Mutations of a minibinder against a sortase related acyltransferase

A methionine near the end of a helix marked the site on the target, a sortase related acyltransferase from the halophilic archaeon J07HX64. The site extended along that helix and onto neighboring strands. All structures and binding effects described here were computed, and confirming them would take experiments.

Target sequence, possibly a single domain: MGQSGEIQFRQAKPEDAPDVLEIKQAAIETAGDTYSETQIQAWRPTDEALPAFKQATASDQFVVLLAETDNEPAGYGVLNIDEARVDAVFVDPEHSREGLGSSLVSQLETRGQMMGLSELTVVSSLNAQPFYESLGYEPFESRTRTIDDTELEFVAVRKTLED

Starting minibinder, 84 residues: MLKKQPYRYSLKTFELLKELYKEMQKFRRRRRRRGGGGNELEDLEELFKELKESFKEYGKENGISEERVDEILDFVYEVFKKKA

Predicted starting complex, target first:
Amino acid sequence: MGQSGEIQFRQAKPEDAPDVLEIKQAAIETAGDTYSETQIQAWRPTDEALPAFKQATASDQFVVLLAETDNEPAGYGVLNIDEARVDAVFVDPEHSREGLGSSLVSQLETRGQMMGLSELTVVSSLNAQPFYESLGYEPFESRTRTIDDTELEFVAVRKTLED
Amino acid sequence: MLKKQPYRYSLKTFELLKELYKEMQKFRRRRRRRGGGGNELEDLEELFKELKESFKEYGKENGISEERVDEILDFVYEVFKKKA
Repeated sequence: MGQSGEIQFRQAKPEDAPDVLEIKQAAIETAGDTYSETQIQAWRPTDEALPAFKQATASDQFVVLLAETDNEPAGYGVLNIDEARVDAVFVDPEHSREGLGSSLVSQLETRGQMMGLSELTVVSSLNAQPFYESLGYEPFESRTRTIDDTELEFVAVRKTLED
Repeated sequence: MLKKQPYRYSLKTFELLKELYKEMQKFRRRRRRRGGGGNELEDLEELFKELKESFKEYGKENGISEERVDEILDFVYEVFKKKA
């Protein structure tokens, strides 16, 4: 069978960086109803992001998870343990509506609980805010970020983890 | 040199890990409310024995090998043992 939807997860490795970059680029391109084209191009990562991703996969300070559909990368998530913060959750648009995003967040939350974290924060894009709210996160602060002389608005959201 | 292989797991395997972790949290909360006791580690080991068979049955019903269930049980046990 294999045509859909055997979803698997694993720890990301440094060699996954190009696929992760493509996933993030594709996901950001879908935000055009919320951000201008100029903002999307500023937010869109380039190959300059690869070294930091590779370092995160090798560090005990991060949990980096890769979601795969039929052994093909379909999404990823990053938990920054020291900051108690989800740094990234991105899903390839071709695999949207398969529950990958919520599964990634649930796994990062469980890993955070196991590491002793009592709360997680996320600096969410405006278009992803409803997604995090549906998972029990609440907004608490507006954030503006300047990327390549372009300002983008984000929203900080947070959730108390049950002990 | 030990050879490490990529660890892939299904959503069902993650759900098993999550349910086991919840059961252990319930156990720790109930002990804290009752003032705890001197043999917490022995009680934890006994709880794991009791959970082992039900979680192996869950694994069988969901296509998770007994070996994988044992790995998850060991992992969660070590997390709680370190917290004790």

Initially, binder Leu17 and Tyr21 in helix 1 and Phe75 and Val79 in helix 3 surrounded target Met114. Binder Phe14 lay further along the same target helix, while Tyr9, in the binder's N-terminal loop, formed a backbone hydrogen bond with target Phe9. Each variant was made from, and compared with, the best design so far.

Y21N, in helix 1, had a strongly positive predicted effect. The tyrosine had rested against target Gln113 and Met114 and hydrogen-bonded to the Gln113 backbone. Asparagine stayed against Met114, reached target Thr110 and bonded to the Gln113 side chain. Binder Arg28 gained hydrogen bonds to the backbone of target Gln113 and Met114, although binder Lys18 and Lys83 lost bonds to target Ser106 and Gln113, respectively. The compact amide probably let the helices fit together better than a ring did. The mutation was carried forward.

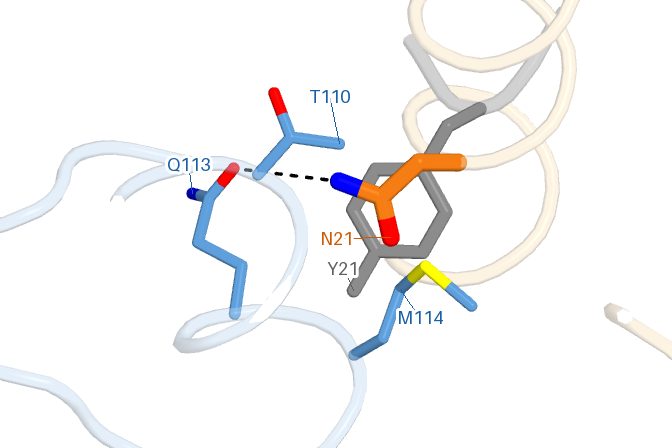
Y21N beside target Thr110, Gln113 and Met114, with the old side chain gray, the new one orange and target residues blue. Throughout, dashed lines are the polar contacts of just the one model drawn; the text goes by what most predictions agree on, which may be fewer bonds.

For Q25N, one helical turn further on, the predicted effect was strongly negative. Glutamine had hydrogen-bonded to the backbone of target Gln113 and touched target Asp163, whereas asparagine kept only the Asp163 contact. Binder Phe80 also came away from target Met114. The shorter amide apparently could not span the gap, and binder Gln25 was retained.

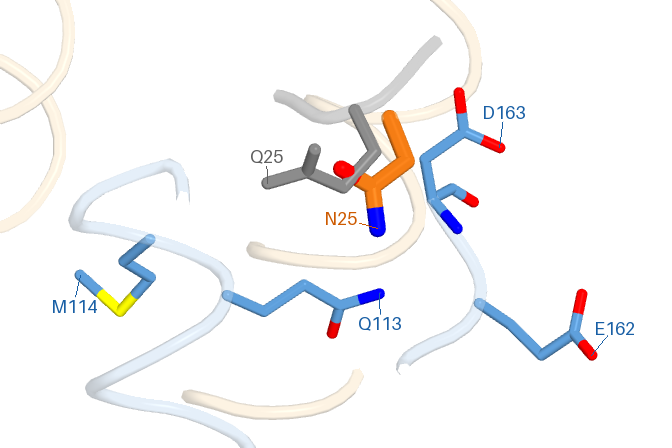
Q25N with target Gln113, Met114, Glu162 and Asp163.

Q5P and K83Q together gave a positive predicted effect. In the binder's loop, proline gave up the glutamine's hydrogen bonds to target Gln11 and Arg111, and binder Tyr9 gained contact with target Arg10. In helix 3, the hydrogen bond from position 83 moved from the backbone of target Met115 to that of Met114. A stiffer loop or a better-placed neutral donor may have helped, but the contributions could not be separated. Both mutations joined Y21N in the best design so far.

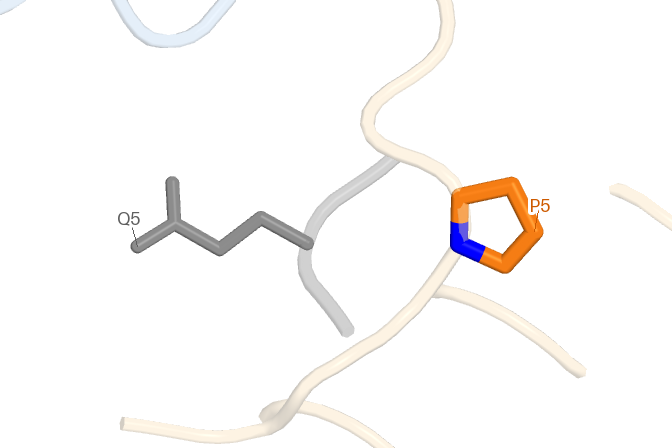
Q5P, with the old binder superimposed on the new pose and no target residue near enough to draw.

With N21F, the predicted effect was strongly negative. Phenylalanine lay against target Gln113 and Met114 but lacked the asparagine's hydrogen bond and its contact with target Thr110. Binder Gln25 and Arg28 also lost their bonds to the Gln113 backbone. As with the original tyrosine, an aromatic ring seemed too bulky for this polar junction.

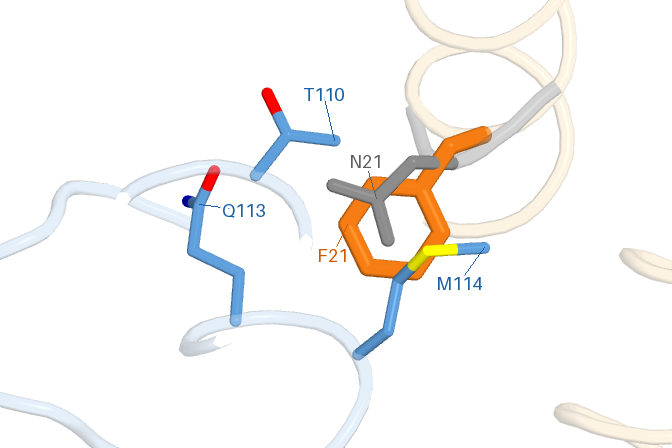
N21F with target Thr110, Gln113 and Met114.

L2R, near the binder's N-terminus, was predicted to be neutral and was not kept. Neither leucine nor arginine held a steady contact with the target, so the added charge had no evident partner.

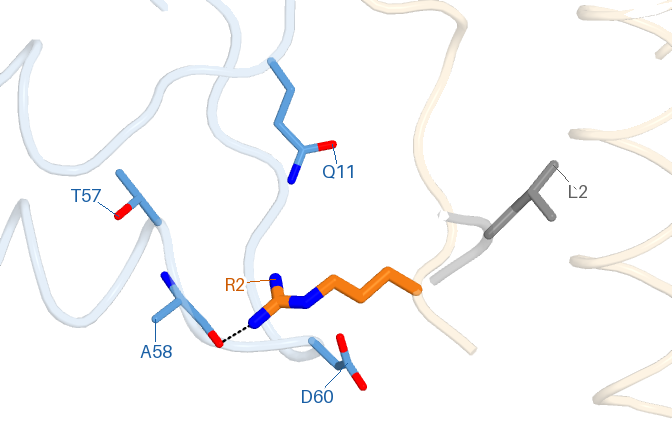
L2R with target Gln11, Thr57, Ala58 and Asp60.

Combining N21F with Q83L produced a large negative predicted effect. The hydrogen bonds from binder positions 21, 25 and 28 to target Gln113 disappeared again. Binder Leu83, whose side chain cannot donate a hydrogen bond, only grazed target Met114. Because N21F had been so damaging alone, any added cost of Q83L remained unclear.

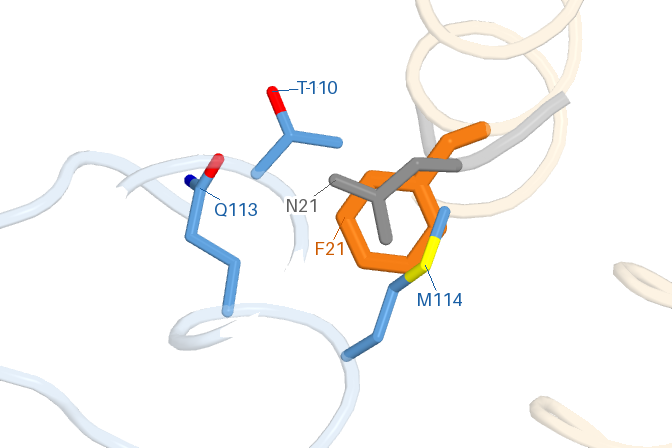
N21F in the variant carrying Q83L, with target Thr110, Gln113 and Met114.

M1S made essentially no predicted difference and was set aside. The methionine had no steady partner, whereas serine hydrogen-bonded to target Asp60. Meanwhile, binder Gln25 lost its bond to target Gln113. Either these changes offset each other or neither mattered much alone.

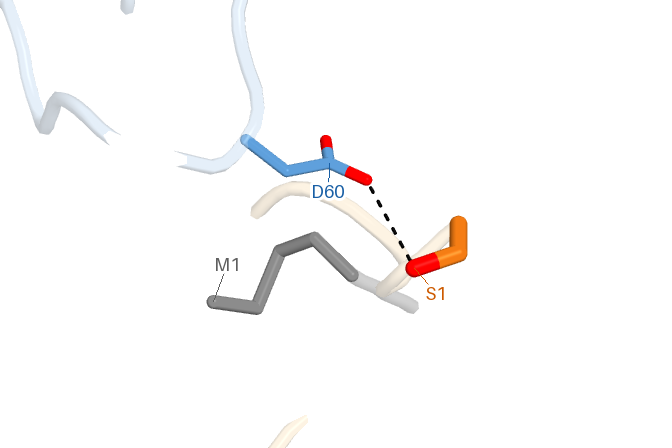
M1S near target Asp60, with the old binder superimposed on the new pose.

The predicted effect of L2R with V79S was negative. Binder Arg2 merely brushed target Ala58 and Asp60. In helix 3, valine had packed against target Met114, but serine made only glancing contact with it and Met115. Since L2R alone had been neutral, the likelier cause was a small polar group replacing part of the methionine's hydrophobic cover.

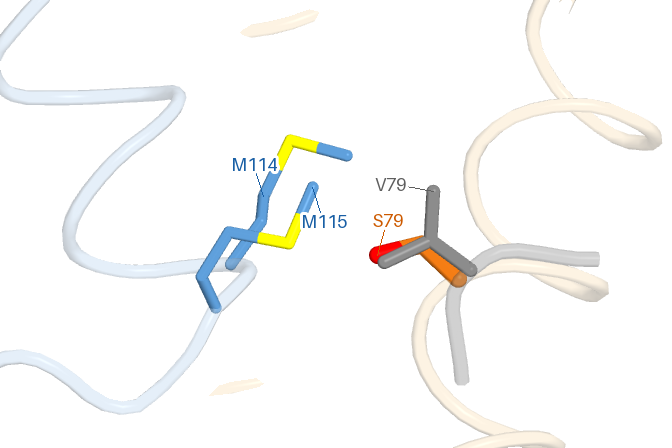
V79S with target Met114 and Met115.

F48Y, in helix 2, had a negative predicted effect. Neither ring made lasting contact with the target, and the small shifts elsewhere did not clearly explain the result. The added hydroxyl may have disturbed the binder's own packing.

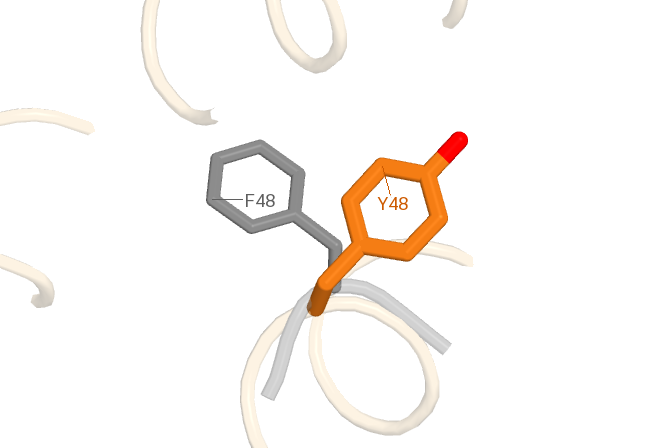
F48Y, with no target residue near enough to draw.

When N21F was paired with V79S, the predicted effect was strongly negative. Binder Ser79 still lay against target Met114 this time, but binder Leu17 no longer did. Binder Phe21 and Gln25 lacked hydrogen bonds to target Gln113, repeating the pattern of N21F alone.

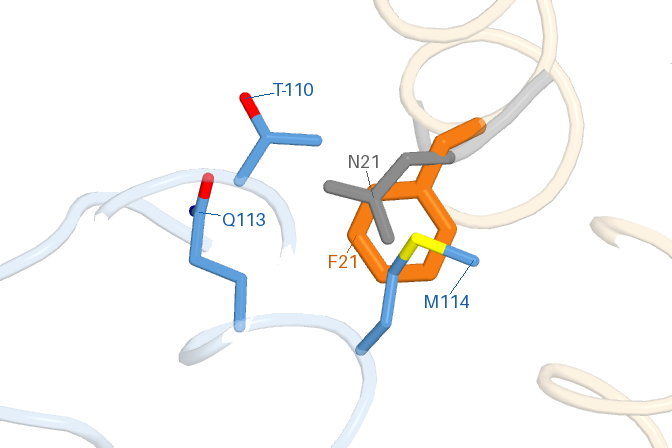
N21F in the variant carrying V79S, with target Thr110, Gln113 and Met114.

A variant with L2R and Q25R came out negative in the prediction. Binder Arg2 found no steady partner. At position 25, arginine exchanged the glutamine's bond to the target Gln113 backbone for one to the Asp163 backbone and leaned on target Glu162. The longer, charged side chain seemed drawn toward the target's acidic tail and away from its helix.

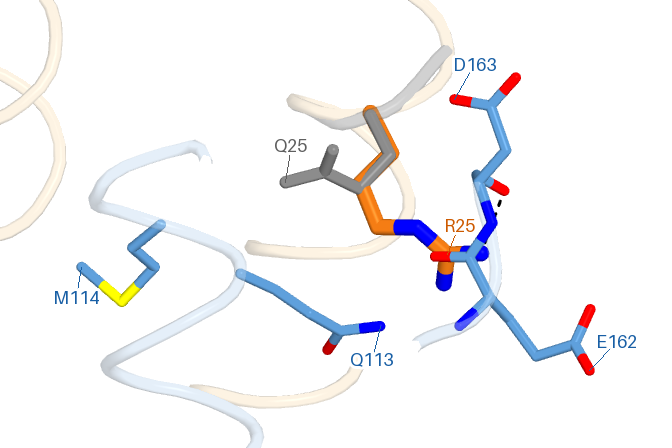
Q25R with target Gln113, Met114, Glu162 and Asp163.

N62K, in helix 2, left the prediction about level and was not adopted. Neither side chain engaged the target. Binder Tyr9 lost its contact with target Arg10, suggesting that this contact carried little weight.

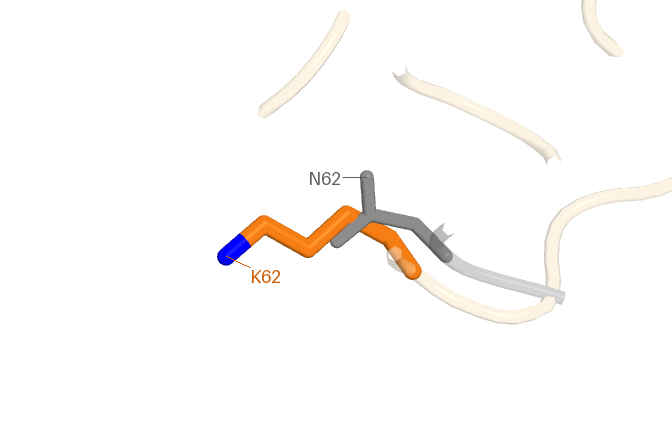
N62K, with no target residue within drawing range.

For L2R with L41K, the predicted effect was neutral, and neither was kept. Binder position 2 in the loop and position 41 in helix 2 lacked persistent target contacts both before and after mutation.

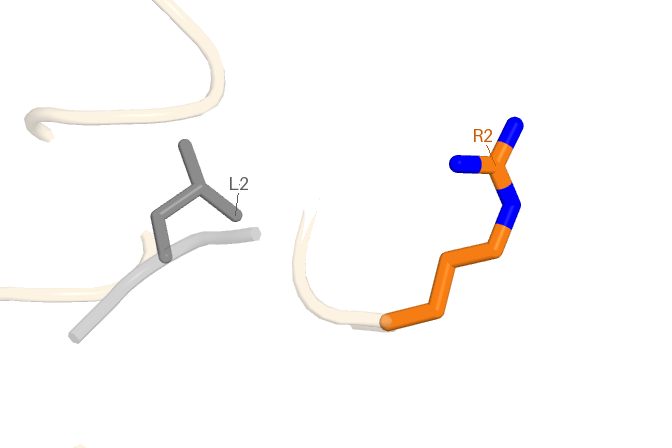
L2R, with the old binder overlaid on the new pose and no target residue near enough to draw.

S10T with Q25R yielded a negative predicted effect. Threonine in the binder's loop only skimmed target Glu6, Ile7 and Gln8, much as serine had skimmed Ile7. Binder Arg25 formed a salt bridge with target Glu162 but again abandoned target Gln113. Although never tested alone, Q25R was the probable liability in both variants containing it, despite the complementary charge.

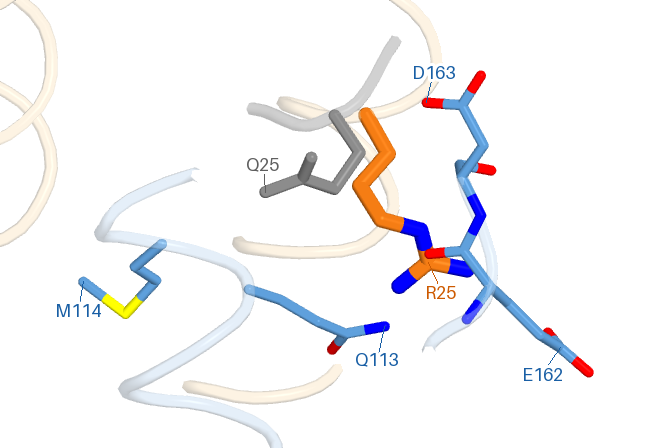
Q25R in the variant carrying S10T, with target Gln113, Met114, Glu162 and Asp163.

The prediction for F75P was strongly negative. Phenylalanine had covered target Arg111 and Met114, proline held neither, and binder Val79 also lost Met114. Besides removing a broad hydrophobic surface, proline may have distorted helix 3, since it has no backbone amide hydrogen to bond within a helix.

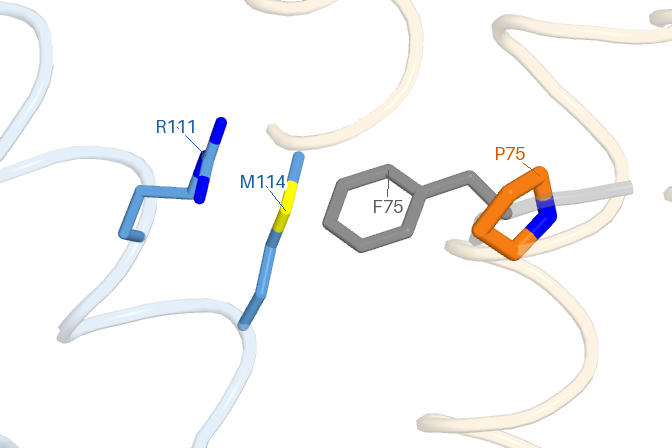
F75P with target Arg111 and Met114.

Together, M1S and S10T had no appreciable predicted effect and were not retained. Binder Thr10 again sat at the fringe of target residues 6 to 8. The earlier bonds between binder Ser1 and target Asp60 did not recur, suggesting a mobile terminus.

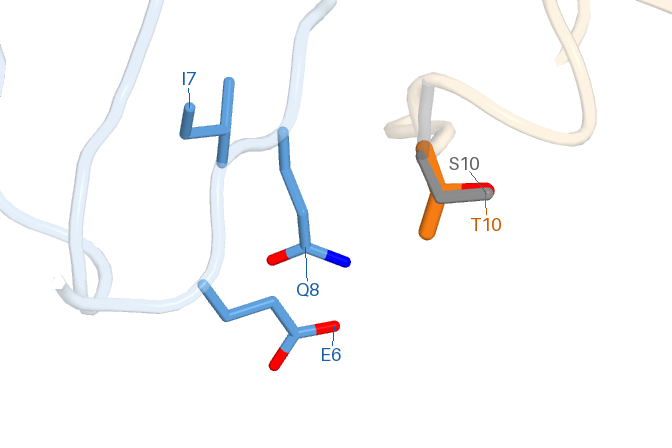
S10T with target Glu6, Ile7 and Gln8.

L11A with F14L, both early in helix 1, had a strongly negative predicted effect. Alanine lost the leucine's packing against target Phe9. Binder Leu14 touched target Phe9 and Gln107 but no longer covered target Ser106 and Thr110 as the ring had. Binder Tyr9 also lost its packing against Phe9 and its hydrogen bond to Gln107. Shrinking both side chains probably left this patch underfilled, though neither mutation was tested separately.

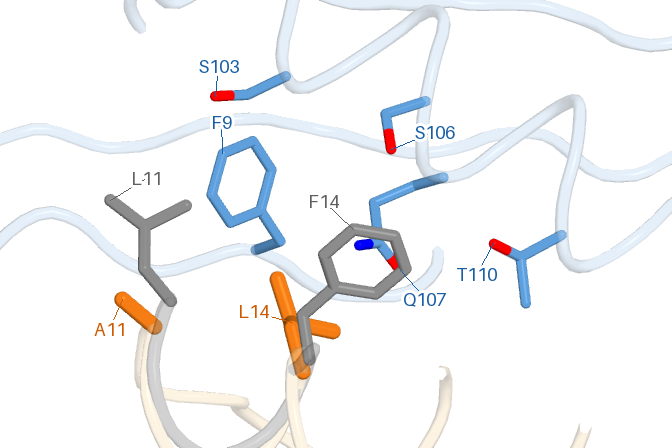
F14L and L11A with target Phe9, Ser103, Ser106, Gln107 and Thr110.

The best design overall carried Q5P, Y21N and K83Q. It was predicted to be far better than the start, and its interface was modelled with confidence.

Final sequence: MLKKPPYRYSLKTFELLKELNKEMQKFRRRRRRRGGGGNELEDLEELFKELKESFKEYGKENGISEERVDEILDFVYEVFKKQA

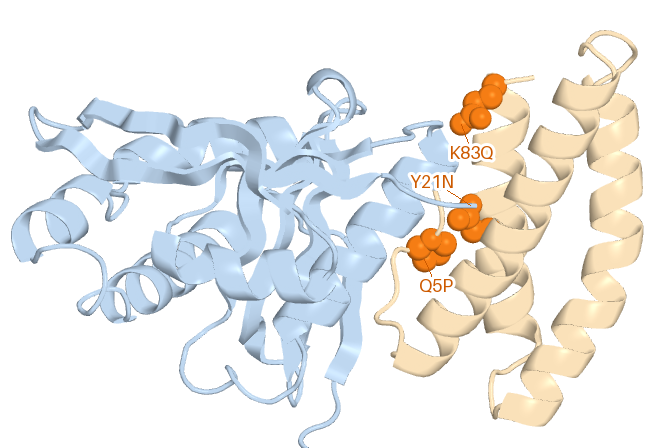
The final complex, with the target pale blue, the binder pale orange and side chains that differ from the start as orange spheres.

The predictions favored a hydrophobic cradle for target Met114, formed by binder Leu17, Phe75, Val79 and Phe80, and large nonpolar side chains at binder positions 11 and 14 against target Phe9 and the adjacent helix. Around target Gln113 and Met114 they favored hydrogen-bond donors of suitable length: above all a short amide at binder position 21, with glutamine at 25, accompanied by Arg28 and Gln83. Binder Tyr9 paired with the target strand, binder Arg8 formed a salt bridge with target Glu68, and binder Arg29 and Arg32 did so with target Asp163, although neither these residues nor Arg28 were varied.

In the binder, the predictions disfavored aromatic rings at 21, asparagine and probably arginine at 25, proline at 75, probably serine at 79, and shrinking 11 and 14 together. Changes at the N-terminal tip and in helix 2 offered no computed gain, and tyrosine at 48 was unfavorable even without a steady target contact.